The target was a Sel1 repeat family protein from Pseudomonadota, and the sequence used may be just one domain of it. Its binding site lay across helices and combined a hydrophobic patch with several arginines.

Target sequence: MAFTDVETAEAHAAADSNDPTGEDLCKLGLLYSTGQCGVVDYVEAHKWFNLAALMGSEPAKHYRRELSGEMDGEQIAAAQRAAREWLSTRH

Starting design, a 64-residue minibinder: MSEKEKIAAELKKLYEAKDVEGVINYVEEQGITDEDIKSAVQFGISDPDELAENLKASLEEFLK

Predicted complex (target, then binder):
């Protein structure tokens, strides 16, 4: 999947907004899993898919499961922790 | 068995049984503060299959 520079910037801006949607966060996960943001980072991608799924994105559950197959337990645990930390810092 | 191994074994038993409330109660009763376990529960609390996947990963790290 390919994203334009505008789509990449919009996804990051949505994550910083007051009310990001599951779809917005799912796009951010795809950016990191495909390297569209300049780097492939499976931990970051998994983090965003966790958050997207929490917010109702069913596609994010699928992407998360696929990505988990490419990750070890340490990476998955780190992504879960990072997602929890992101939620706590937005309060 | 170590205390960590006892905790992991009991949580594994509970998540294999898909017993979400059992997991929550055990974590609270044991006063578990491990961040990996707490995160696994948070993101899996509404779906027993997700909880099992999450805890499998987190317990591997917890036992290290």
């Amino acid at each position: 999947m390919a994203f334009t520079d505008v789509e990449t910037a919009e996804a990051h801006a949505a994550a910083d907004s007051n009310d990001p949607t599951g779809e917005d966060l799912c796009k951010l996960g795809l950016l990191y899993s495909t390297g569209q943001c300049g780097v492939v980072d499976y931990v970051e991608a998994h983090k965003w898919f966790n958050l997207a799924a929490l917010m109702g994105s069913e596609p994010a559950k699928h992407y998360r499961r696929e990505l988990s197959g490419e990750m070890d337990g340490e990476q998955i645990a780190a992504a879960q922790r990072a997602a929890r930390e992101w939620l706590s810092t937005r309060h | 068995m170590s205390e960590k191994e006892k905790i992991a074994a009991e949580l594994k038993k509970l998540y294999e049984a898909k017993d979400v409330e059992g997991v929550i109660n055990y974590v609270e009763e044991q006063g578990i503060t491990d961040e990996d376990i707490k995160s696994a529960v948070q993101f899996g609390i509404s779906d027993p299959d997700e909880l099992a996947e999450n805890l499998k990963a987190s317990l591997e790290e917890f036992l290290k």

All structures and binding outcomes described here were computed, not measured.

The starting binder met the target with helices 3 and 4. From helix 3, its Phe43 lay against the target's Asn50, Leu51, Leu54, Ala83, Arg84 and Leu87, while acidic residues on both helices paired with the target's Arg64, Arg65, Arg81 and Arg84. Each variant was made from the incumbent, the best design up to that point, and compared with it.

## Variant 1: E35Y

The binder's Glu35, on helix 3, rested against the target's Arg81 and formed a salt bridge with its Arg84. Predicted binding after E35Y was about the same, and the starting design remained the incumbent. The tyrosine lay against both arginines and hydrogen-bonded to the backbone of the target's Glu85. These contacts may have made up for the lost salt bridge, since aromatic rings pack well against arginine.

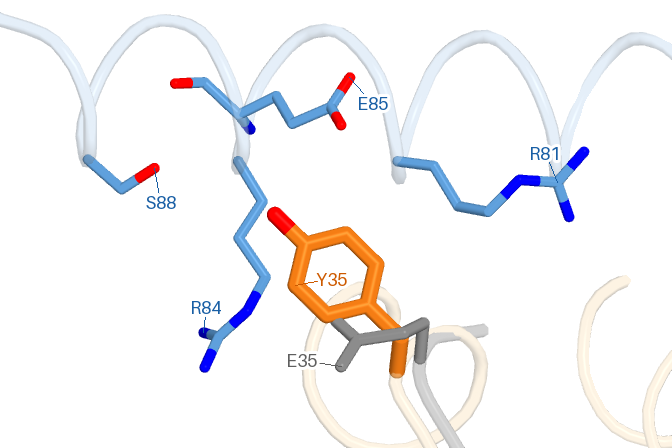
E35Y beside the target's Arg81, Arg84 and Glu85, with the old side chain in gray, the new one in orange and target residues in blue. These views use one predicted model apiece and draw its polar contacts as dashes; the text counts only contacts that most of the models share.

## Variant 2: E50Q

On helix 4, the binder's Glu50 formed salt bridges with the target's Arg64 and Arg65. Next to the incumbent, the E50Q variant was predicted to bind better, and it became the new incumbent. Gln50 packed against Arg64 and hydrogen-bonded to it, and the binder's Asn54 gained a hydrogen bond to the target's Gln80. A neutral amide apparently served this position well, perhaps by letting the helix settle differently.

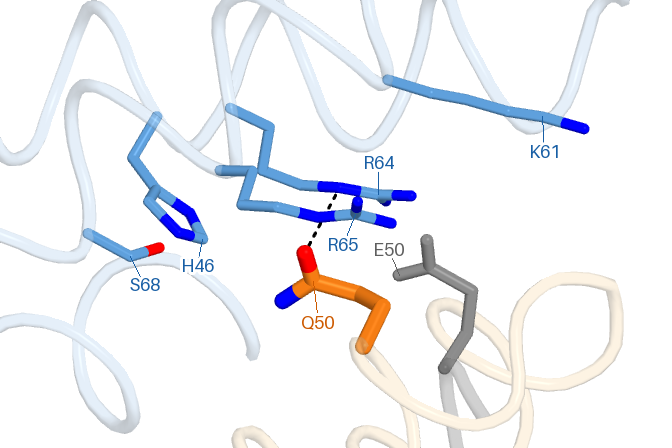
E50Q with the target's Arg64, Arg65 and Ser68.

## Variant 3: A40H

A40H replaced a helix 3 alanine whose backbone hydrogen-bonded to the target's Gln80. The prediction flagged a large loss of affinity, and the change was dropped. The variant could not be placed reliably on the target, so there were no new contacts to read. Histidine may have been too bulky for a spot where the target came so close to the binder's backbone.

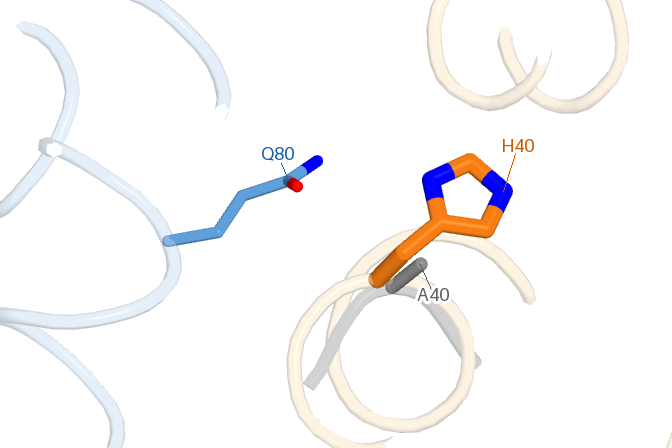
A40H next to the target's Gln80.

## Variant 4: E35K and D36G

These changes removed neighbouring acids from helix 3: Glu35, which paired with the target's Arg84, and Asp36, which touched and paired with its Arg81. Modelled binding after E35K and D36G was weaker, so the incumbent stood. Lys35 lay against Arg84 and made a backbone hydrogen bond to it, while Gly36 only grazed the target. A positive charge beside an arginine was a plausible cost, but this variant alone could not separate the two changes.

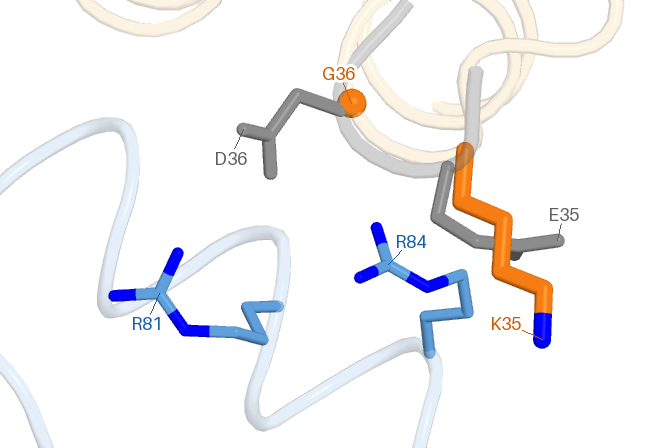
E35K and D36G with the target's Arg81 and Arg84.

## Variant 5: A57L

The binder's Ala57, on helix 4, sat against the target's Gly73 and Ile76. Compared with the incumbent, the A57L variant was expected to bind far worse, and it was set aside. Leucine touched the same residues, but the hydrogen bond from the binder's Ser58 to the target's Gln80 disappeared. The larger side chain probably held apart helices that alanine had allowed to fit closely.

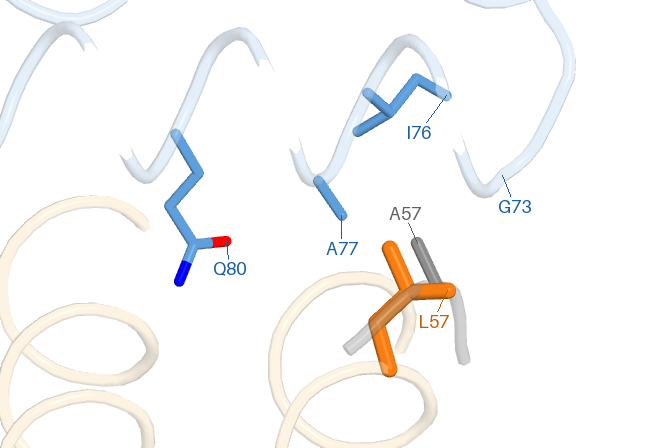
A57L among the target's Gly73, Ile76, Ala77 and Gln80.

## Variant 6: D36G

Here D36G was made alone, removing the binder aspartate that leaned on the target's Arg81 and formed a salt bridge with it. The computation pointed to a large gain in affinity, and D36G joined E50Q in the incumbent. Gly36 made only glancing contact with the target's Gln80 and Arg81, so the contacts did not explain the gain, although relief of crowding was one possibility. The result also implicated E35K in the loss seen in variant 4.

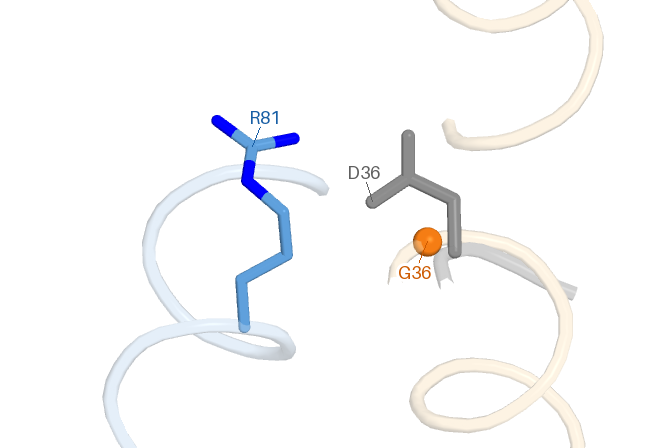
D36G beside the target's Arg81.

## Variant 7: K38R

The binder's Lys38, on helix 3, packed against the target's Arg84 despite their shared positive charge. Predicted binding after K38R was weaker, and lysine was retained. Arg38 stayed near Arg84 but no longer packed against it. The change seemed to keep the repulsion while giving up the contact that had offset it.

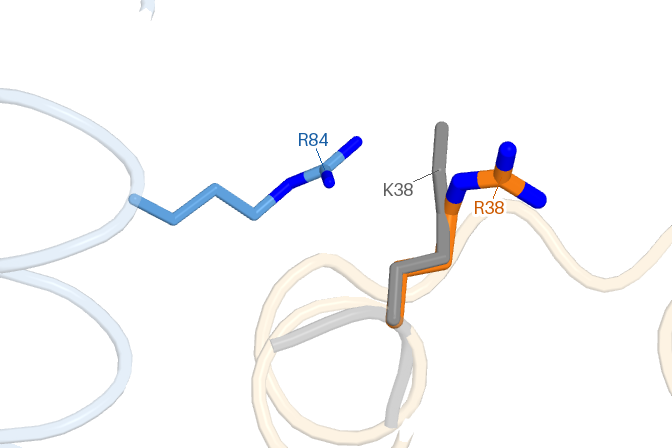
K38R next to the target's Arg84.

## Variant 8: E35Q

E35Q neutralized the binder glutamate that formed a salt bridge with the target's Arg84. Against the incumbent, this variant was modelled as binding far worse, and it was not kept. No dependable bound structure emerged. The salt bridge probably mattered, and glutamine may have lacked the broad ring surface that let tyrosine compensate in variant 1, though that variant had a different background.

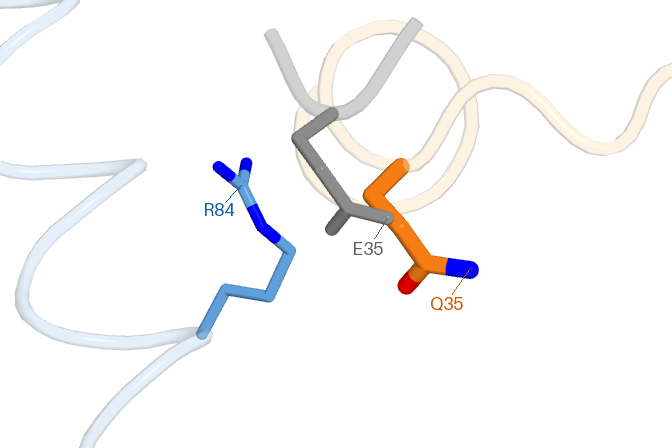
E35Q with the target's Arg84.

## Variant 9: S39H

The binder's Ser39, on helix 3, nestled against the target's Gln80 and Arg84. S39H was flagged for a large drop in predicted affinity, and serine stayed. The binder's position on the target became uncertain. A likely reading was that the space between those target side chains could take a serine but not a ring.

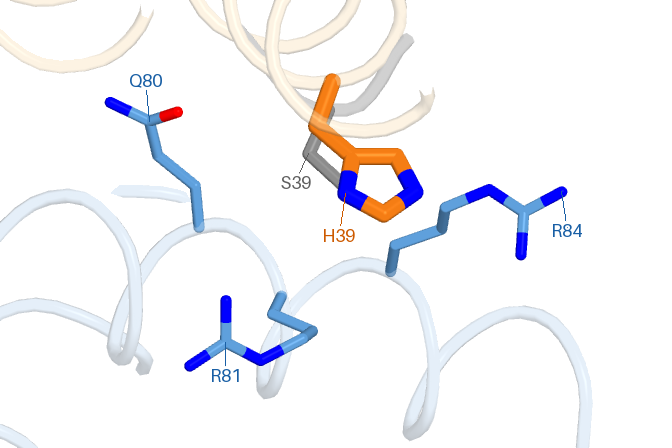
S39H among the target's Gln80, Arg81 and Arg84.

## Variant 10: E35Y and A57N

This pair altered the binder's Glu35, the partner of the target's Arg84, and its Ala57, which rested on the target's Gly73 and Ile76. Computed binding after E35Y and A57N was far weaker, and neither was carried forward. There was no trustworthy model of the complex. Variants 1 and 5 cast suspicion on the larger residue at position 57, but E35Y had not been tried alone in this incumbent, so either change could have contributed.

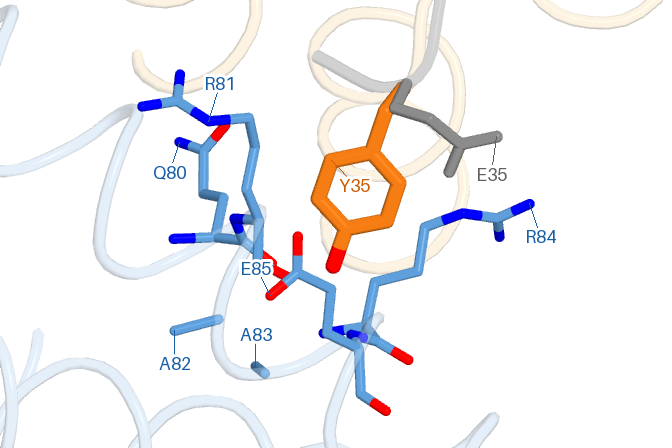
E35Y near the target's Arg81, Arg84 and Glu85, with the variant laid onto the earlier design's pose.

## Variant 11: S58I

On helix 4, the binder's Ser58 hydrogen-bonded to the target's Gln80. Next to the incumbent, the S58I variant was predicted to bind far worse and was discarded. Its bound arrangement could not be established. Isoleucine is bulkier than serine and has no hydroxyl, so it may have both crowded Gln80 and deprived it of a polar partner.

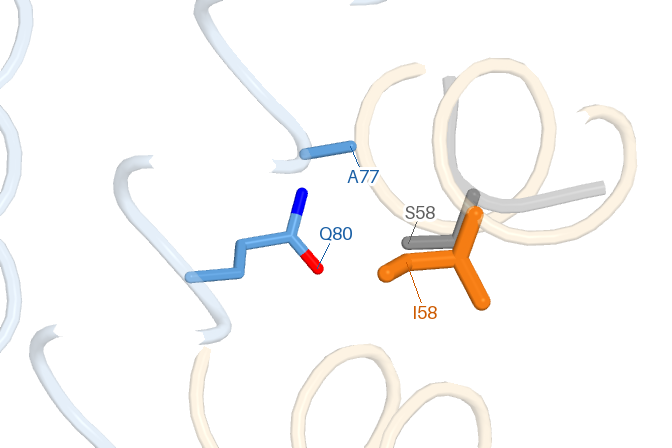
S58I beside the target's Ala77 and Gln80.

## Variant 12: D49E and A57R

Both changes fell on the binder's helix 4, where Asp49 scarcely reached the target's Arg65 and Ala57 lay against its Gly73 and Ile76. The prediction signalled a large affinity loss for D49E with A57R, leaving the incumbent in place. The modelling gave no convincing placement of the binder. Neither change was isolated, although a long arginine at position 57 would fit the crowding suspected with leucine and asparagine.

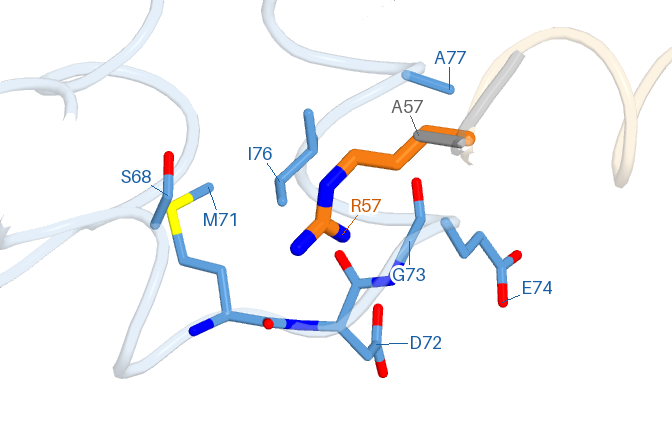
A57R near the target's Gly73, Glu74, Ile76 and Ala77, with the variant superimposed on the earlier design's pose.

## Variant 13: E53I and N54A

On helix 4, the binder's Glu53 formed a salt bridge with the target's Arg65 and a hydrogen bond with its Ser68. The adjacent Asn54 touched and hydrogen-bonded to the target's Gln80. Predicted binding after E53I and N54A was stronger, and both entered the incumbent alongside D36G and E50Q.

Ile53 packed against Arg65, and Ala54 made a backbone hydrogen bond to Gln80. The binder's Phe43 now reached Gln80 too, while its Gln50 lost the hydrogen bond to the target's Arg64. Isoleucine may have suited the hydrocarbon stretch of the arginine, and the small, helix-favoring alanine may have allowed a closer fit. The gain could be assigned only to the pair.

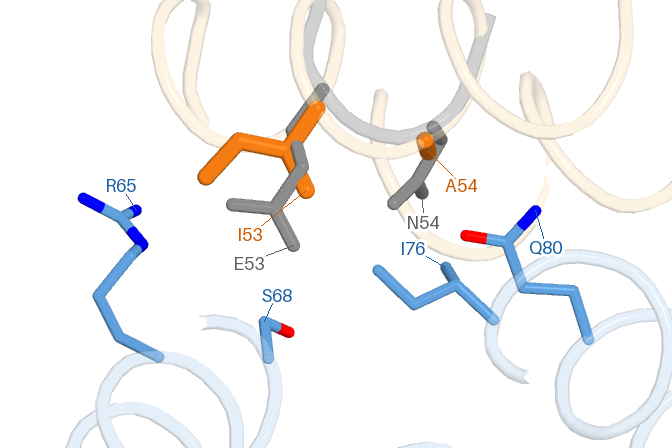
E53I and N54A with the target's Arg65, Ser68, Ile76 and Gln80.

## Variant 14: S39T

S39T added a methyl group to the binder serine that lay against the target's Gln80 and Arg84. Relative to the incumbent, the variant was expected to bind far worse, and it was not adopted. Thr39 kept those contacts and added a hydrogen bond to Arg84, and the binder's Asp49 gained a salt bridge with the target's Arg65. However, the binder's Lys38, Phe43 and Gln50 lost interactions with the target's Arg84, Gln80 and Arg65, respectively. Together with S39H, this suggested a space so tight that even a small branch disturbed the wider interface.

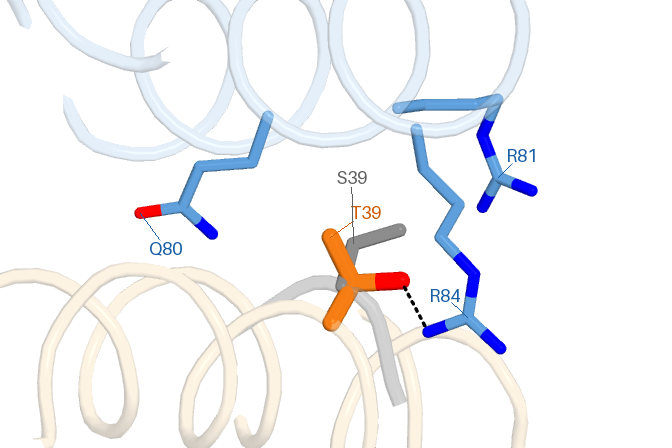
S39T among the target's Gln80, Arg81 and Arg84.

## Variant 15: E61R

Near the end of helix 4, the binder's Glu61 rested on the target's Glu74 and Ala77, which put like charges close together. E61R drew a flag for a large loss of computed affinity, and glutamate was kept. Arg61 lay against the target's Arg81 instead of pairing with Glu74, trading one like-charge neighbour for another. The binder's Phe43 also lost contact with the target's Gln80, and its Gln50 and Ile53 let go of the target's Arg65, suggesting that the binder had shifted.

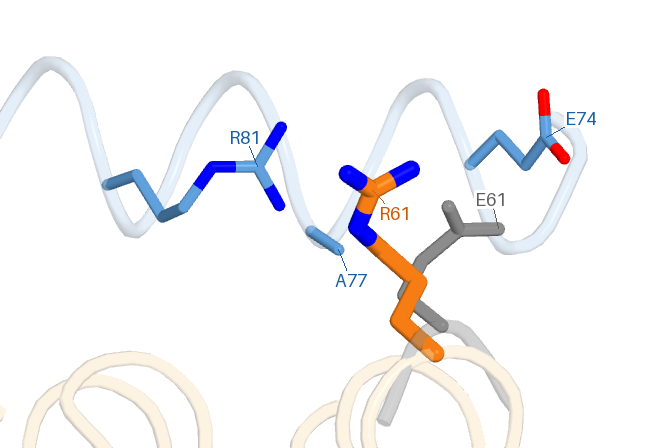
E61R with the target's Glu74, Ala77 and Arg81.

## Variant 16: E61W

E61W put a large, uncharged ring in place of the same binder glutamate, which touched the target's Glu74 and Ala77. Modelled binding after this change was far weaker, so the incumbent held. Trp61 touched Glu74 but not Ala77, and the same contacts with the target's Gln80 and Arg65 vanished as with E61R. Because a charged and a neutral replacement behaved alike, bulk or the loss of the acid seemed the likely common cause.

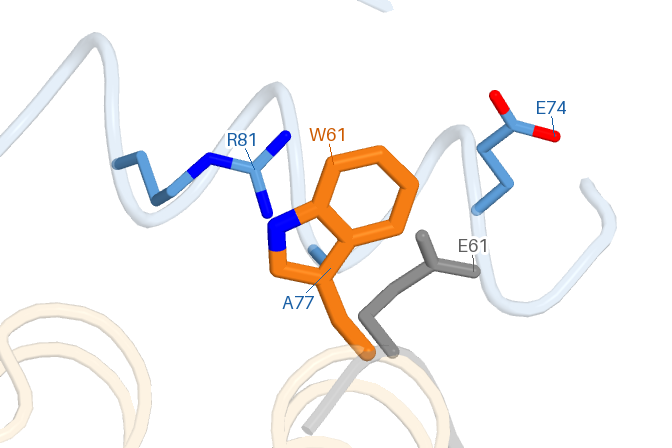
E61W beside the target's Glu74, Ala77 and Arg81.

## Variant 17: E60W

The binder's Glu60, on helix 4, only brushed the target's Gly73. Next to the incumbent, the E60W variant was predicted to bind far worse, and it was dropped. Trp60 found no lasting contact with the target, and the binder again lost the contacts of Phe43 with the target's Gln80 and of Gln50 and Ile53 with its Arg65. Nothing at position 60 itself explained so large an effect, which may have been indirect.

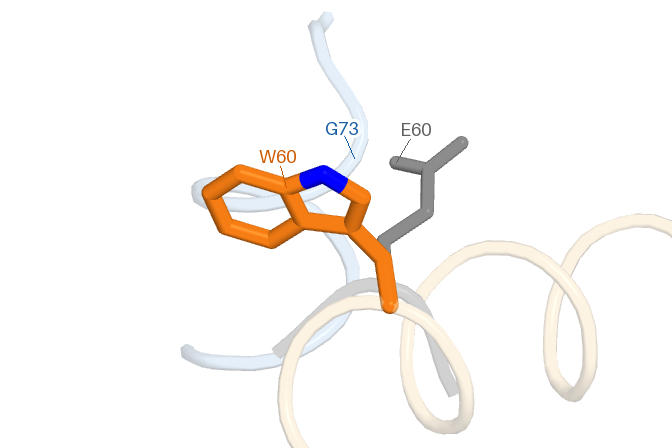
E60W near the target's Gly73.

## The final design and what the target favored

The best design overall was variant 13, which carried D36G, E50Q, E53I and N54A. It was predicted to bind far better than the starting design, and its interface was modelled with confidence.

Final sequence: MSEKEKIAAELKKLYEAKDVEGVINYVEEQGITDEGIKSAVQFGISDPDQLAIALKASLEEFLK

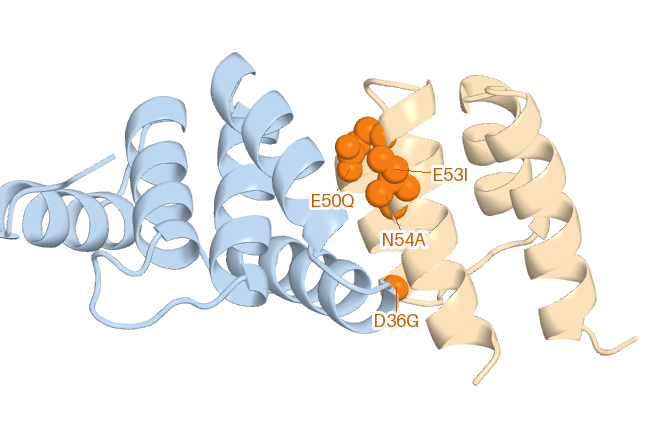
The whole final complex, with the target in pale blue, the binder in pale orange and the side chains that differ from the start as orange spheres.

In the final model, the binder's Phe43, which was never varied, covered the hydrophobic patch around the target's Leu51, Leu54, Ala83 and Leu87. The binder's Glu35, Lys38, Ser39 and Gln42 gathered around the target's Arg84. Here the predictions favored lysine over arginine at 38 and glutamate at 35, where tyrosine was an even trade in the starting design.

Along the target helix running from Gly73 to Arg84, the predictions favored small binder residues: glycine at 36, serine at 39 and 58, and alanine at 40 and 57. Facing the target's Arg64 and Arg65, they favored neutral glutamine at 50 and, as a pair with alanine at 54, hydrophobic isoleucine at 53, while the binder's loop residue Asp47 supplied a salt bridge to Arg65.

The predictions argued against extra bulk at binder positions 39, 40, 57 and 58, against lysine or glutamine at 35, and against large replacements for Glu60 and Glu61. Despite the site's many arginines, they appeared to favor a close fit between helices over placing an acid opposite every positive charge.